Researcher: The target is 4a-hydroxytetrahydrobiopterin dehydratase from a Candidatus Saccharibacteria bacterium: MSQTPIRSKIGIITRVWNEENNKLVREFTFADFKSALKFVNKLGDIAENMNHHPDIELSWGKVRISLTTHSSNGITENDRKLANKIDEIIN

The starting design is a 67-residue minibinder: MSSDFEFTFTEKLGGGYYAIIEAGKDKAHIHIRNEDDDSDDPWRIKIPDNDEEKFKELLEWVKEKFS

Predicted starting complex, target first:
């Protein structure tokens, strides 16, 4: 049977995301470039399901994610939801 | 050794997706959009220290992901 993960906090709030210039920003580290791309692939499936896409900076062994709603020129609930779902890929 | 090459092109993908790609010696930017979707947030992928190997891997991944 299906099982729903238990949320640790009320609402969609990330503990490791930094707020910078109206964006939620987090860096993730990996062993190499290919591993970073694999992570980008997983978050891409989530982003497409939500029809909400992050800004991605991809380096050797690093992925820097910036979340904002460009049409609103700021952080919205969709950004916070996406941040939480991205965190679940790692955990 | 760095690359001095700079180019821009558009690549059609599957499912109505297309990629606008800018690549040069210090960076690559890829925007991925769908022709049937008016979303305000296209895919934006940036490589700030681009080289030929990274660009080839990313391009192959884009083509596979959105085939």
């Amino acid at each position: 049977m299906s099982q729903t993960p238990i949320r640790s906090k009320i609402g969609i709030i990330t503990r490791v995301w930094n707020e910078e210039n109206n964006k939620l920003v987090r860096e993730f580290t990996f062993a190499d470039f290919k591993s970073a791309l694999k992570f980008v692939n997983k978050l891409g499936d989530i982003a497409e399901n939500m029809n909400h896409h992050p800004d991605i900076e991809l380096s050797w062994g690093k992925v820097r994610i910036s979340l904002t709603t460009h049409s609103s020129n700021g952080i919205t609930e969709n950004d916070r939801k996406l941040a939480n779902k991205i965190d679940e890929i790692i955990n | 050794m760095s690359s001095d090459f700079e180019f821009t092109f558009t690549e059609k993908l599957g499912g109505g997706y297309y990629a606008i790609i800018e690549a040069g010696k210090d960076k690559a930017h890829i925007h991925i959009r769908n022709e049937d979707d008016d979303s305000d947030d296209p895919w934006r992928i940036k490589i700030p220290d681009n080289d030929e190997e990274k660009f080839k891997e990313l391009l192959e991944w884009v083509k596979e992901k959105f085939s």

Where does it sit?

Modeller: Binder strand 5 pairs with the target's D55–S59 strand, while binder helix 1 lies against the target helix spanning F33 to E48. Target loops around H53 and H70 flank the site. Every structure and outcome here is computed, with nothing measured.

Researcher: The first round tries K46R and F66V. Binder K46 pairs through its backbone with target I56 and L58, and F66 grazes target E48. What happens?

Modeller: The predicted effect is strongly negative, with no reliable pose. Arginine could make the same backbone bonds, so losing the aromatic bulk of F66 may matter more.

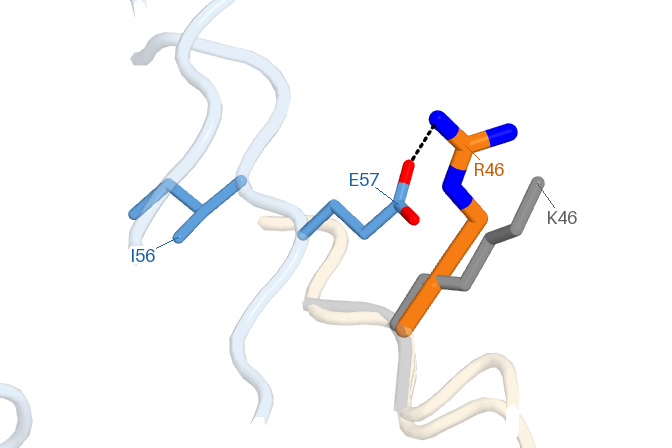
K46R near target I56 and E57, with the old side chain gray, the new one orange and target residues blue. Throughout, dashed lines are the polar contacts of just the one model drawn; only those that persist from model to model count as bonds in the text.

Researcher: What about D37Y with L58Q? Binder D37 brushes target N51, and binder L58 brushes target L37 and L58.

Modeller: A large negative effect is predicted, and placement becomes uncertain. Polar glutamine may disturb a hydrophobic face of the binder's helix, though the swaps aren't separated.

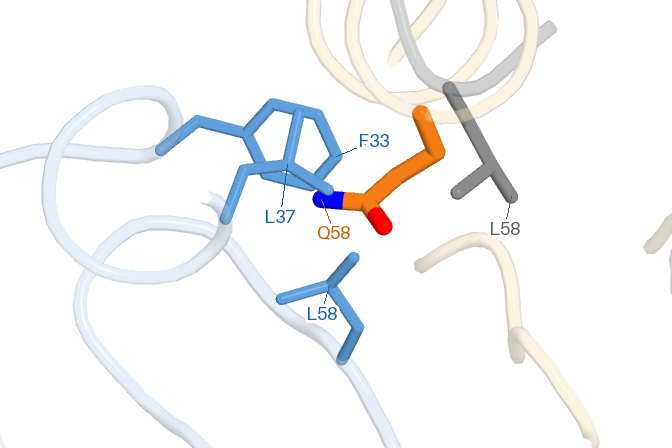
L58Q overlaid on the reference pose, with target F33, L37 and L58.

Researcher: And K46E with L58P, changing the same strand-pairing lysine and helix leucine?

Modeller: Again the predicted effect is strongly negative, without a dependable pose. Proline can break a helix, and glutamate might repel target E57.

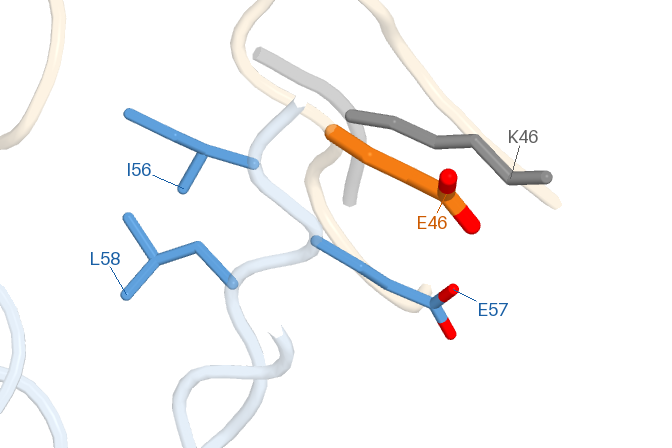
K46E overlaid on the reference pose, with target I56, E57 and L58.

Researcher: Now K46H and I47L. Binder I47, beside that lysine, only skims target F33 and L58.

Modeller: The predicted effect is positive, making this the reference. H46 keeps the backbone pairing and L47 settles against target L58. Leucine's shape probably suits that hydrophobic patch, though histidine may contribute.

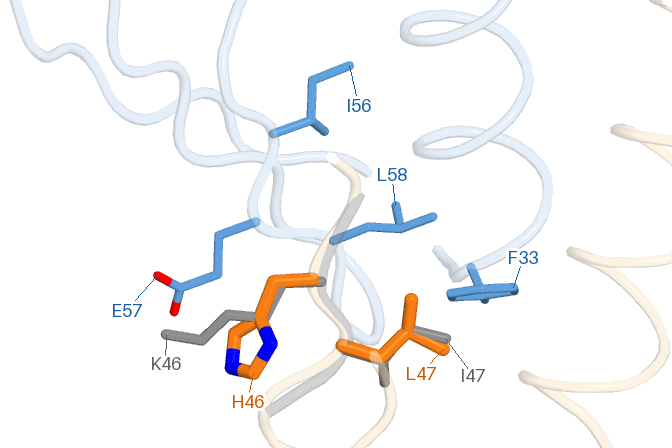
K46H and I47L with target F33, I56, E57 and L58.

Researcher: Next come D37R, D41N and H46R. Binder D37 grazes target N51, D41 hydrogen-bonds to target H53, and H46 pairs with the target strand.

Modeller: Together they have a positive predicted effect and become the reference. R37 forms a salt bridge with target E48. Binder N41 nestles against target H52, H53 and H70, bonding to the backbones of H53, T68 and H70, plausibly because its amide can both donate and accept hydrogen bonds. Binder D38 and S39 now bond to target N51, and D40 to target S71. R46 retains the pairing, which makes F66V the likelier problem in the first round.

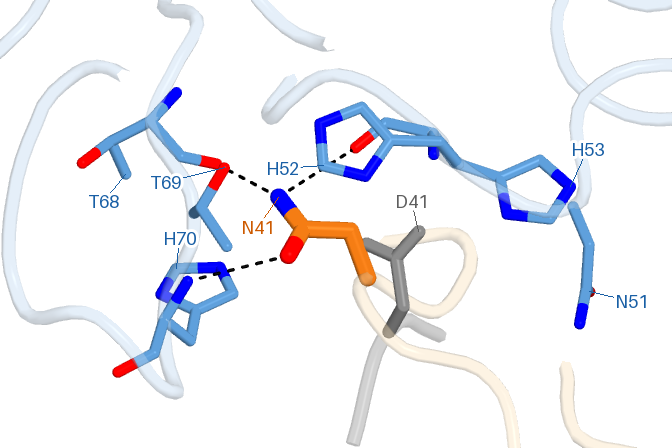
D41N with target N51, H52, H53, T68, T69 and H70.

Researcher: How about L47V and F66Y? Binder L47 rests on target L58, and F66 now on target E48.

Modeller: The prediction shows a large negative effect. Y66 gains a hydrogen bond to target E48, but V47 hardly reaches target L58, and binder S39 releases target N51. Valine may be too short.

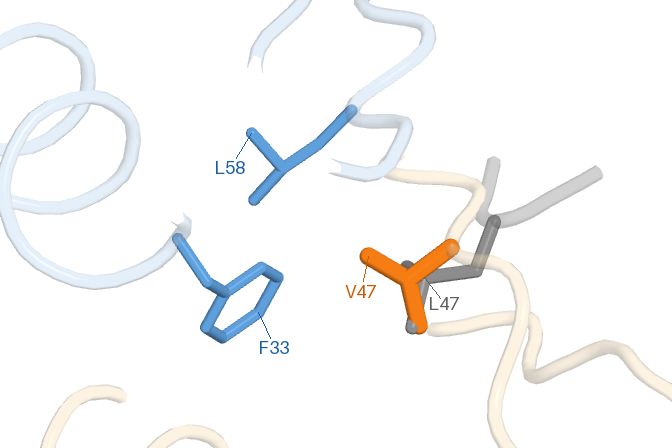
L47V with target F33 and L58.

Researcher: Then E57L and K65L. Binder E57 touches target F33 and forms a salt bridge with target K34. K65 bonds to target N41, lies on G44 and bridges to D45.

Modeller: The effect is predicted to be strongly negative. L57 still contacts target F33 and K34, while L65 only grazes target N41 and D45. Both salt bridges vanish, suggesting this helix needs charge complementarity.

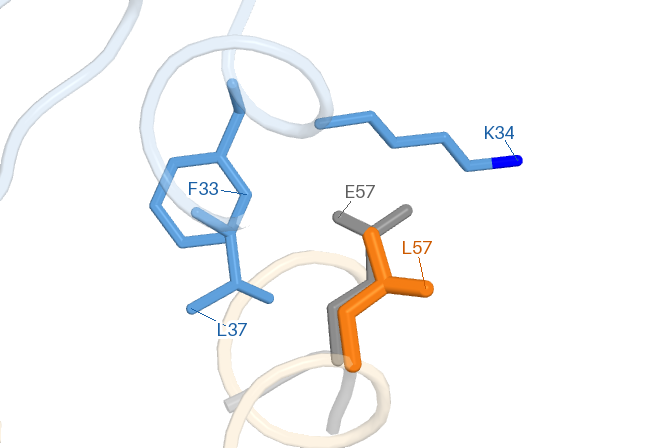
E57L with target F33, K34 and L37.

Researcher: What of S39V, P48S and K65Q? Binder S39 bonds to target N51, P48 lies on target E57 and S59, and K65 holds target N41 and D45.

Modeller: Their predicted effect is negative, and large. S48 adds backbone pairing with target L58, but V39 and Q65 make only glancing contacts. The lost polar bonds probably outweigh that gain.

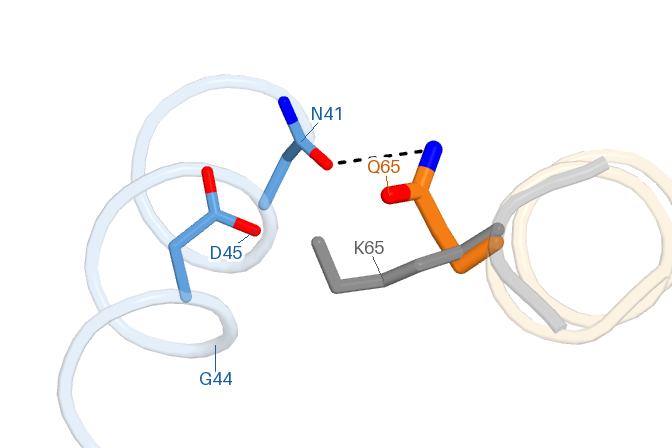
K65Q with target N41, G44 and D45.

Researcher: Take D40A, R44Y and P48S. Binder D40 bonds to target S71, R44 bridges to target D55 and pairs with I56, and P48 is as before.

Modeller: These give a negative predicted effect. S48 bonds to target E57 and L58, and Y44 keeps the backbone pairing. However, the bond to target S71, the D55 bridge and bonds to N51 disappear, which may explain it.

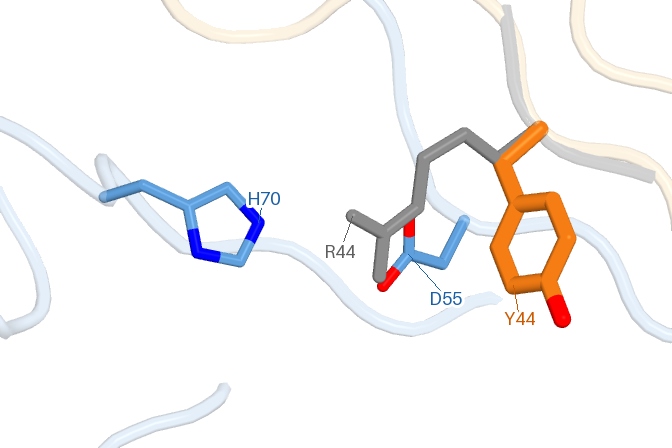
R44Y with target D55 and H70.

Researcher: Suppose we have N41L and R46K. Binder N41 sits among the target's histidines, and R46 pairs with its strand.

Modeller: No trustworthy pose emerges, and the predicted effect is strongly negative. Lysine served at 46 in the starting design, so I suspect leucine, whose side chain cannot hydrogen-bond.

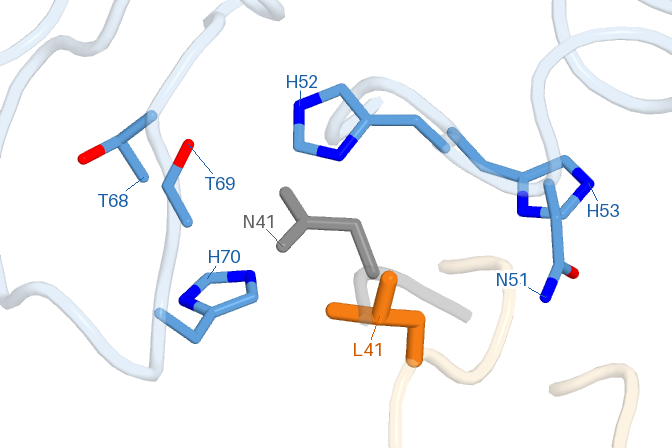
N41L overlaid on the reference pose, with target N51, H52, H53, T68, T69 and H70.

Researcher: And Y17M with E57A? Binder Y17 bonds to target E48, and binder E57 meets target F33 and K34.

Modeller: The predicted effect is negative. M17 scarcely touches target E48, and A57 keeps only the contact with target F33. Losing either polar partnership could be responsible.

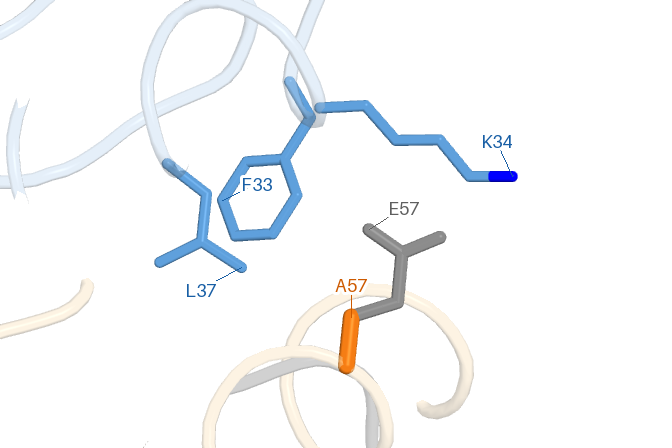
E57A with target F33, K34 and L37.

Researcher: Next are W43M and K54T. Binder W43 covers target G44, E48, H53 and I56, hydrogen-bonding to E48 and H53. K54 leans on target F33 and W60.

Modeller: A negative effect is predicted. M43 retains only target H53, and T54 only target F33. Methionine lacks tryptophan's broad ring and NH donor, a plausible cause.

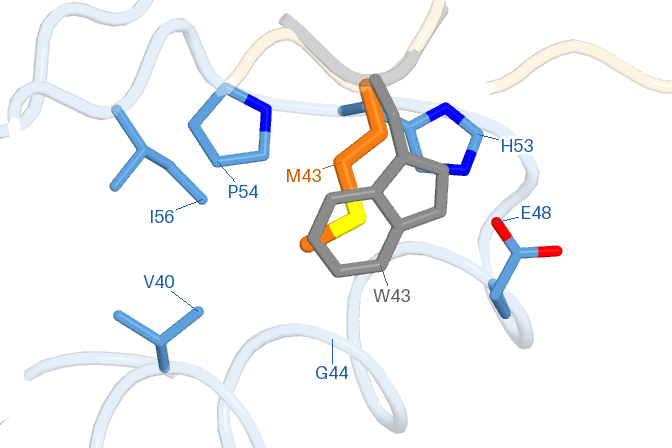
W43M with target V40, G44, E48, H53, P54 and I56.

Researcher: What about I45D and K65P? Binder I45 lies on target I56 and L58, and K65 bonds to target N41 and D45.

Modeller: The modelled effect is heavily negative, leaving no credible pose. Aspartate would put charge against hydrophobic residues, while proline would remove a salt bridge and strain the helix.

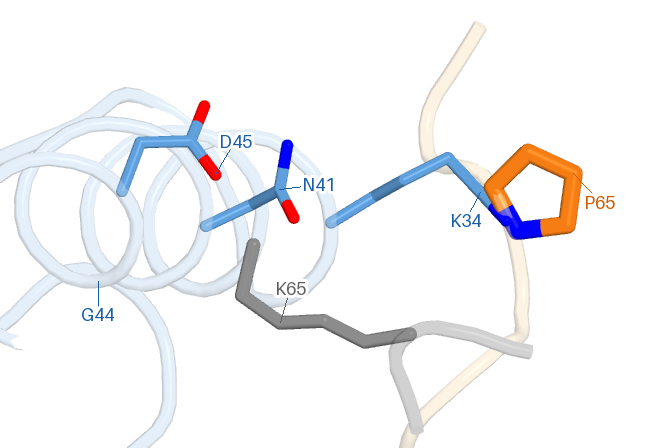
K65P overlaid on the reference pose, with target K34, N41, G44 and D45.

Researcher: Now P48L and K54T. Binder P48 contacts target E57 and S59, and K54 contacts target F33 and W60.

Modeller: Here the predicted effect is positive, and the reference takes both swaps. L48 lies on target E57 and pairs with the target L58 backbone, probably using the NH that proline lacks. Serine also paired there, in variants with losses elsewhere. T54 keeps target F33, binder L47 gains it, and binder L58 meets target L58, although R44's salt bridge drops out. Threonine's presence here points toward W43M as the earlier liability.

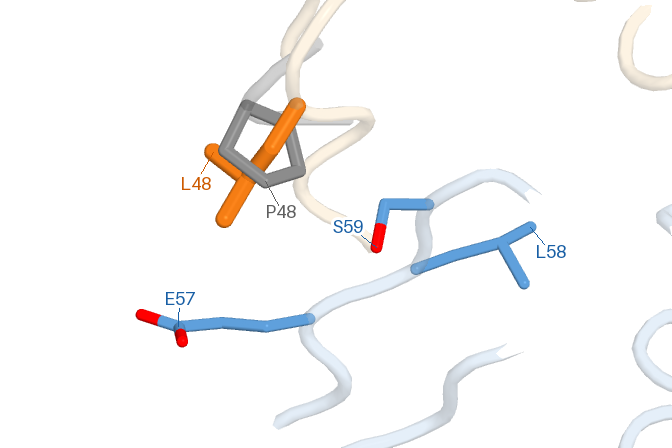
P48L with target E57, L58 and S59.

Researcher: Consider R37Q, T54V and E57D. Binder R37 bridges to target E48, T54 touches target F33, and binder E57 bridges to target K34.

Modeller: The predicted effect comes out negative. V54 adds contact with target W60 and R44 regains its bridge, but Q37 and D57 lose theirs. Glutamine is uncharged, and aspartate may be too short.

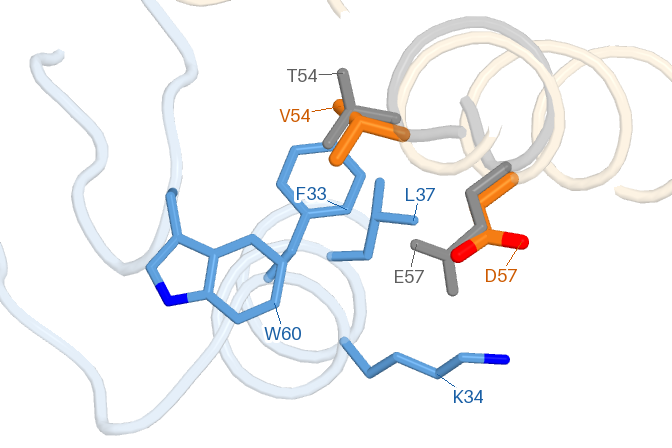
E57D and T54V with target F33, K34, L37 and W60.

Researcher: And N34K with D38Y? Binder N34 has no lasting target contact, and D38 bonds through its backbone to target N51.

Modeller: The pair has a positive predicted effect and joins the reference. Binder K34 remains clear of the target, Y38 keeps the backbone bond, and a few contacts elsewhere lapse. The contacts don't explain the gain.

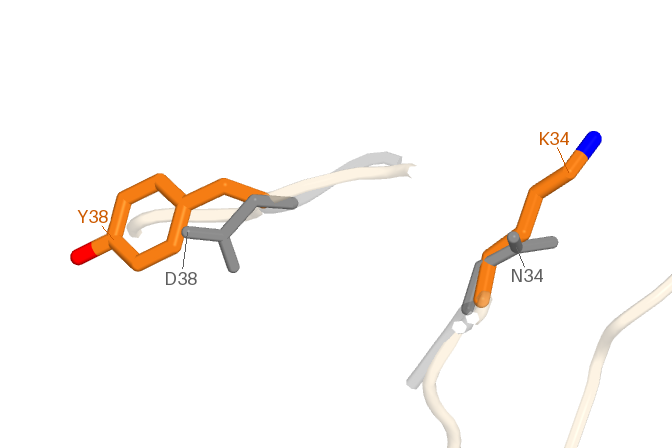
D38Y and N34K, with no target residue near enough to draw.

Researcher: How do N41L and W43Y fare? Binder N41 bonds into the target's histidine loops, and W43 to target E48 and H53.

Modeller: Their predicted effect is strongly negative, with no convincing pose. That echoes the earlier N41L variant, although tyrosine may also fit poorly.

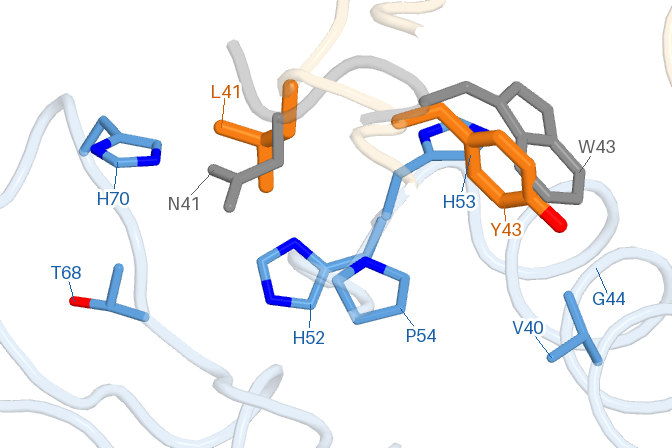
W43Y and N41L with target V40, G44, H52, H53, P54, T68 and H70.

Researcher: What about R44T and R46K? Both binder arginines pair with the target strand, and they currently bridge to target D55 and E57 respectively.

Modeller: The prediction is for a negative effect. Backbone pairing survives, but both bridges go. Arginine's reach and charge seem to suit this acidic strand.

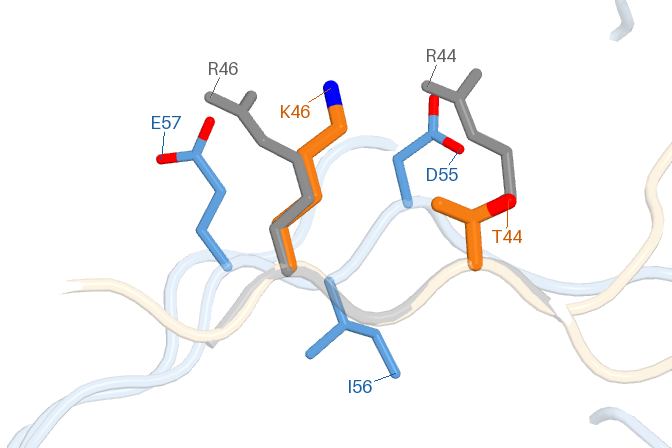
R46K and R44T with target D55, I56 and E57.

Researcher: Then R37M, I45E and T54S. Binder R37 holds target E48 and N51, I45 lies on target I56 and L58, and T54 on target F33.

Modeller: A large negative effect is predicted, and the pose is unresolved. As with I45D, an acid would face hydrophobic residues, though losing R37's bridge could also matter.

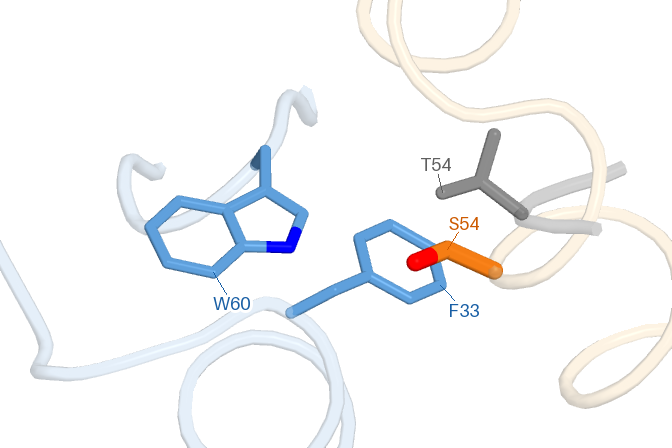
T54S overlaid on the reference pose, with target F33 and W60.

Researcher: Which design comes out best?

Modeller: The one carrying N34K, D37R, D38Y, D41N, K46R, I47L, P48L and K54T. It is predicted to be far better than the start, with a confidently modelled interface: MSSDFEFTFTEKLGGGYYAIIEAGKDKAHIHIRKEDRYSDNPWRIRLLDNDEETFKELLEWVKEKFS

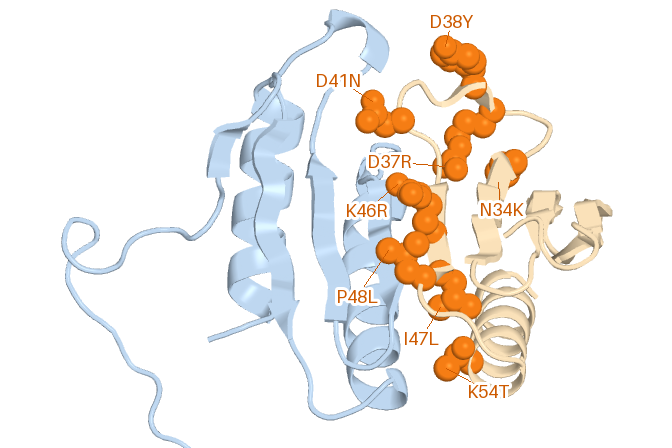
The final complex, target pale blue and binder pale orange, with side chains changed from the start as orange spheres.

Researcher: So what does this target want?

Modeller: Swaps came in groups, so individual preferences are inferences. The predictions favor a binder strand paired with target I56 and L58, extended by a non-proline residue such as L48. They favor hydrophobic binder I45, L47 and L58 against the target's I56, L58 and F33 patch, with binder W61, never varied, covering target L37 and V40.

Around the target's histidines, they favor binder D40, N41 and W43 for hydrogen bonding and close fit. Target E48 suits binder Y17 and R37. Elsewhere, long, oppositely charged side chains are favored: binder R44 for target D55, R46 for target E57, E57 for target K34, and K65 for target D45.

They disfavor acids at binder 45, leucine at 41, valine at 47 or 66, replacing W43, prolines in the helix, and stripping away the salt bridges.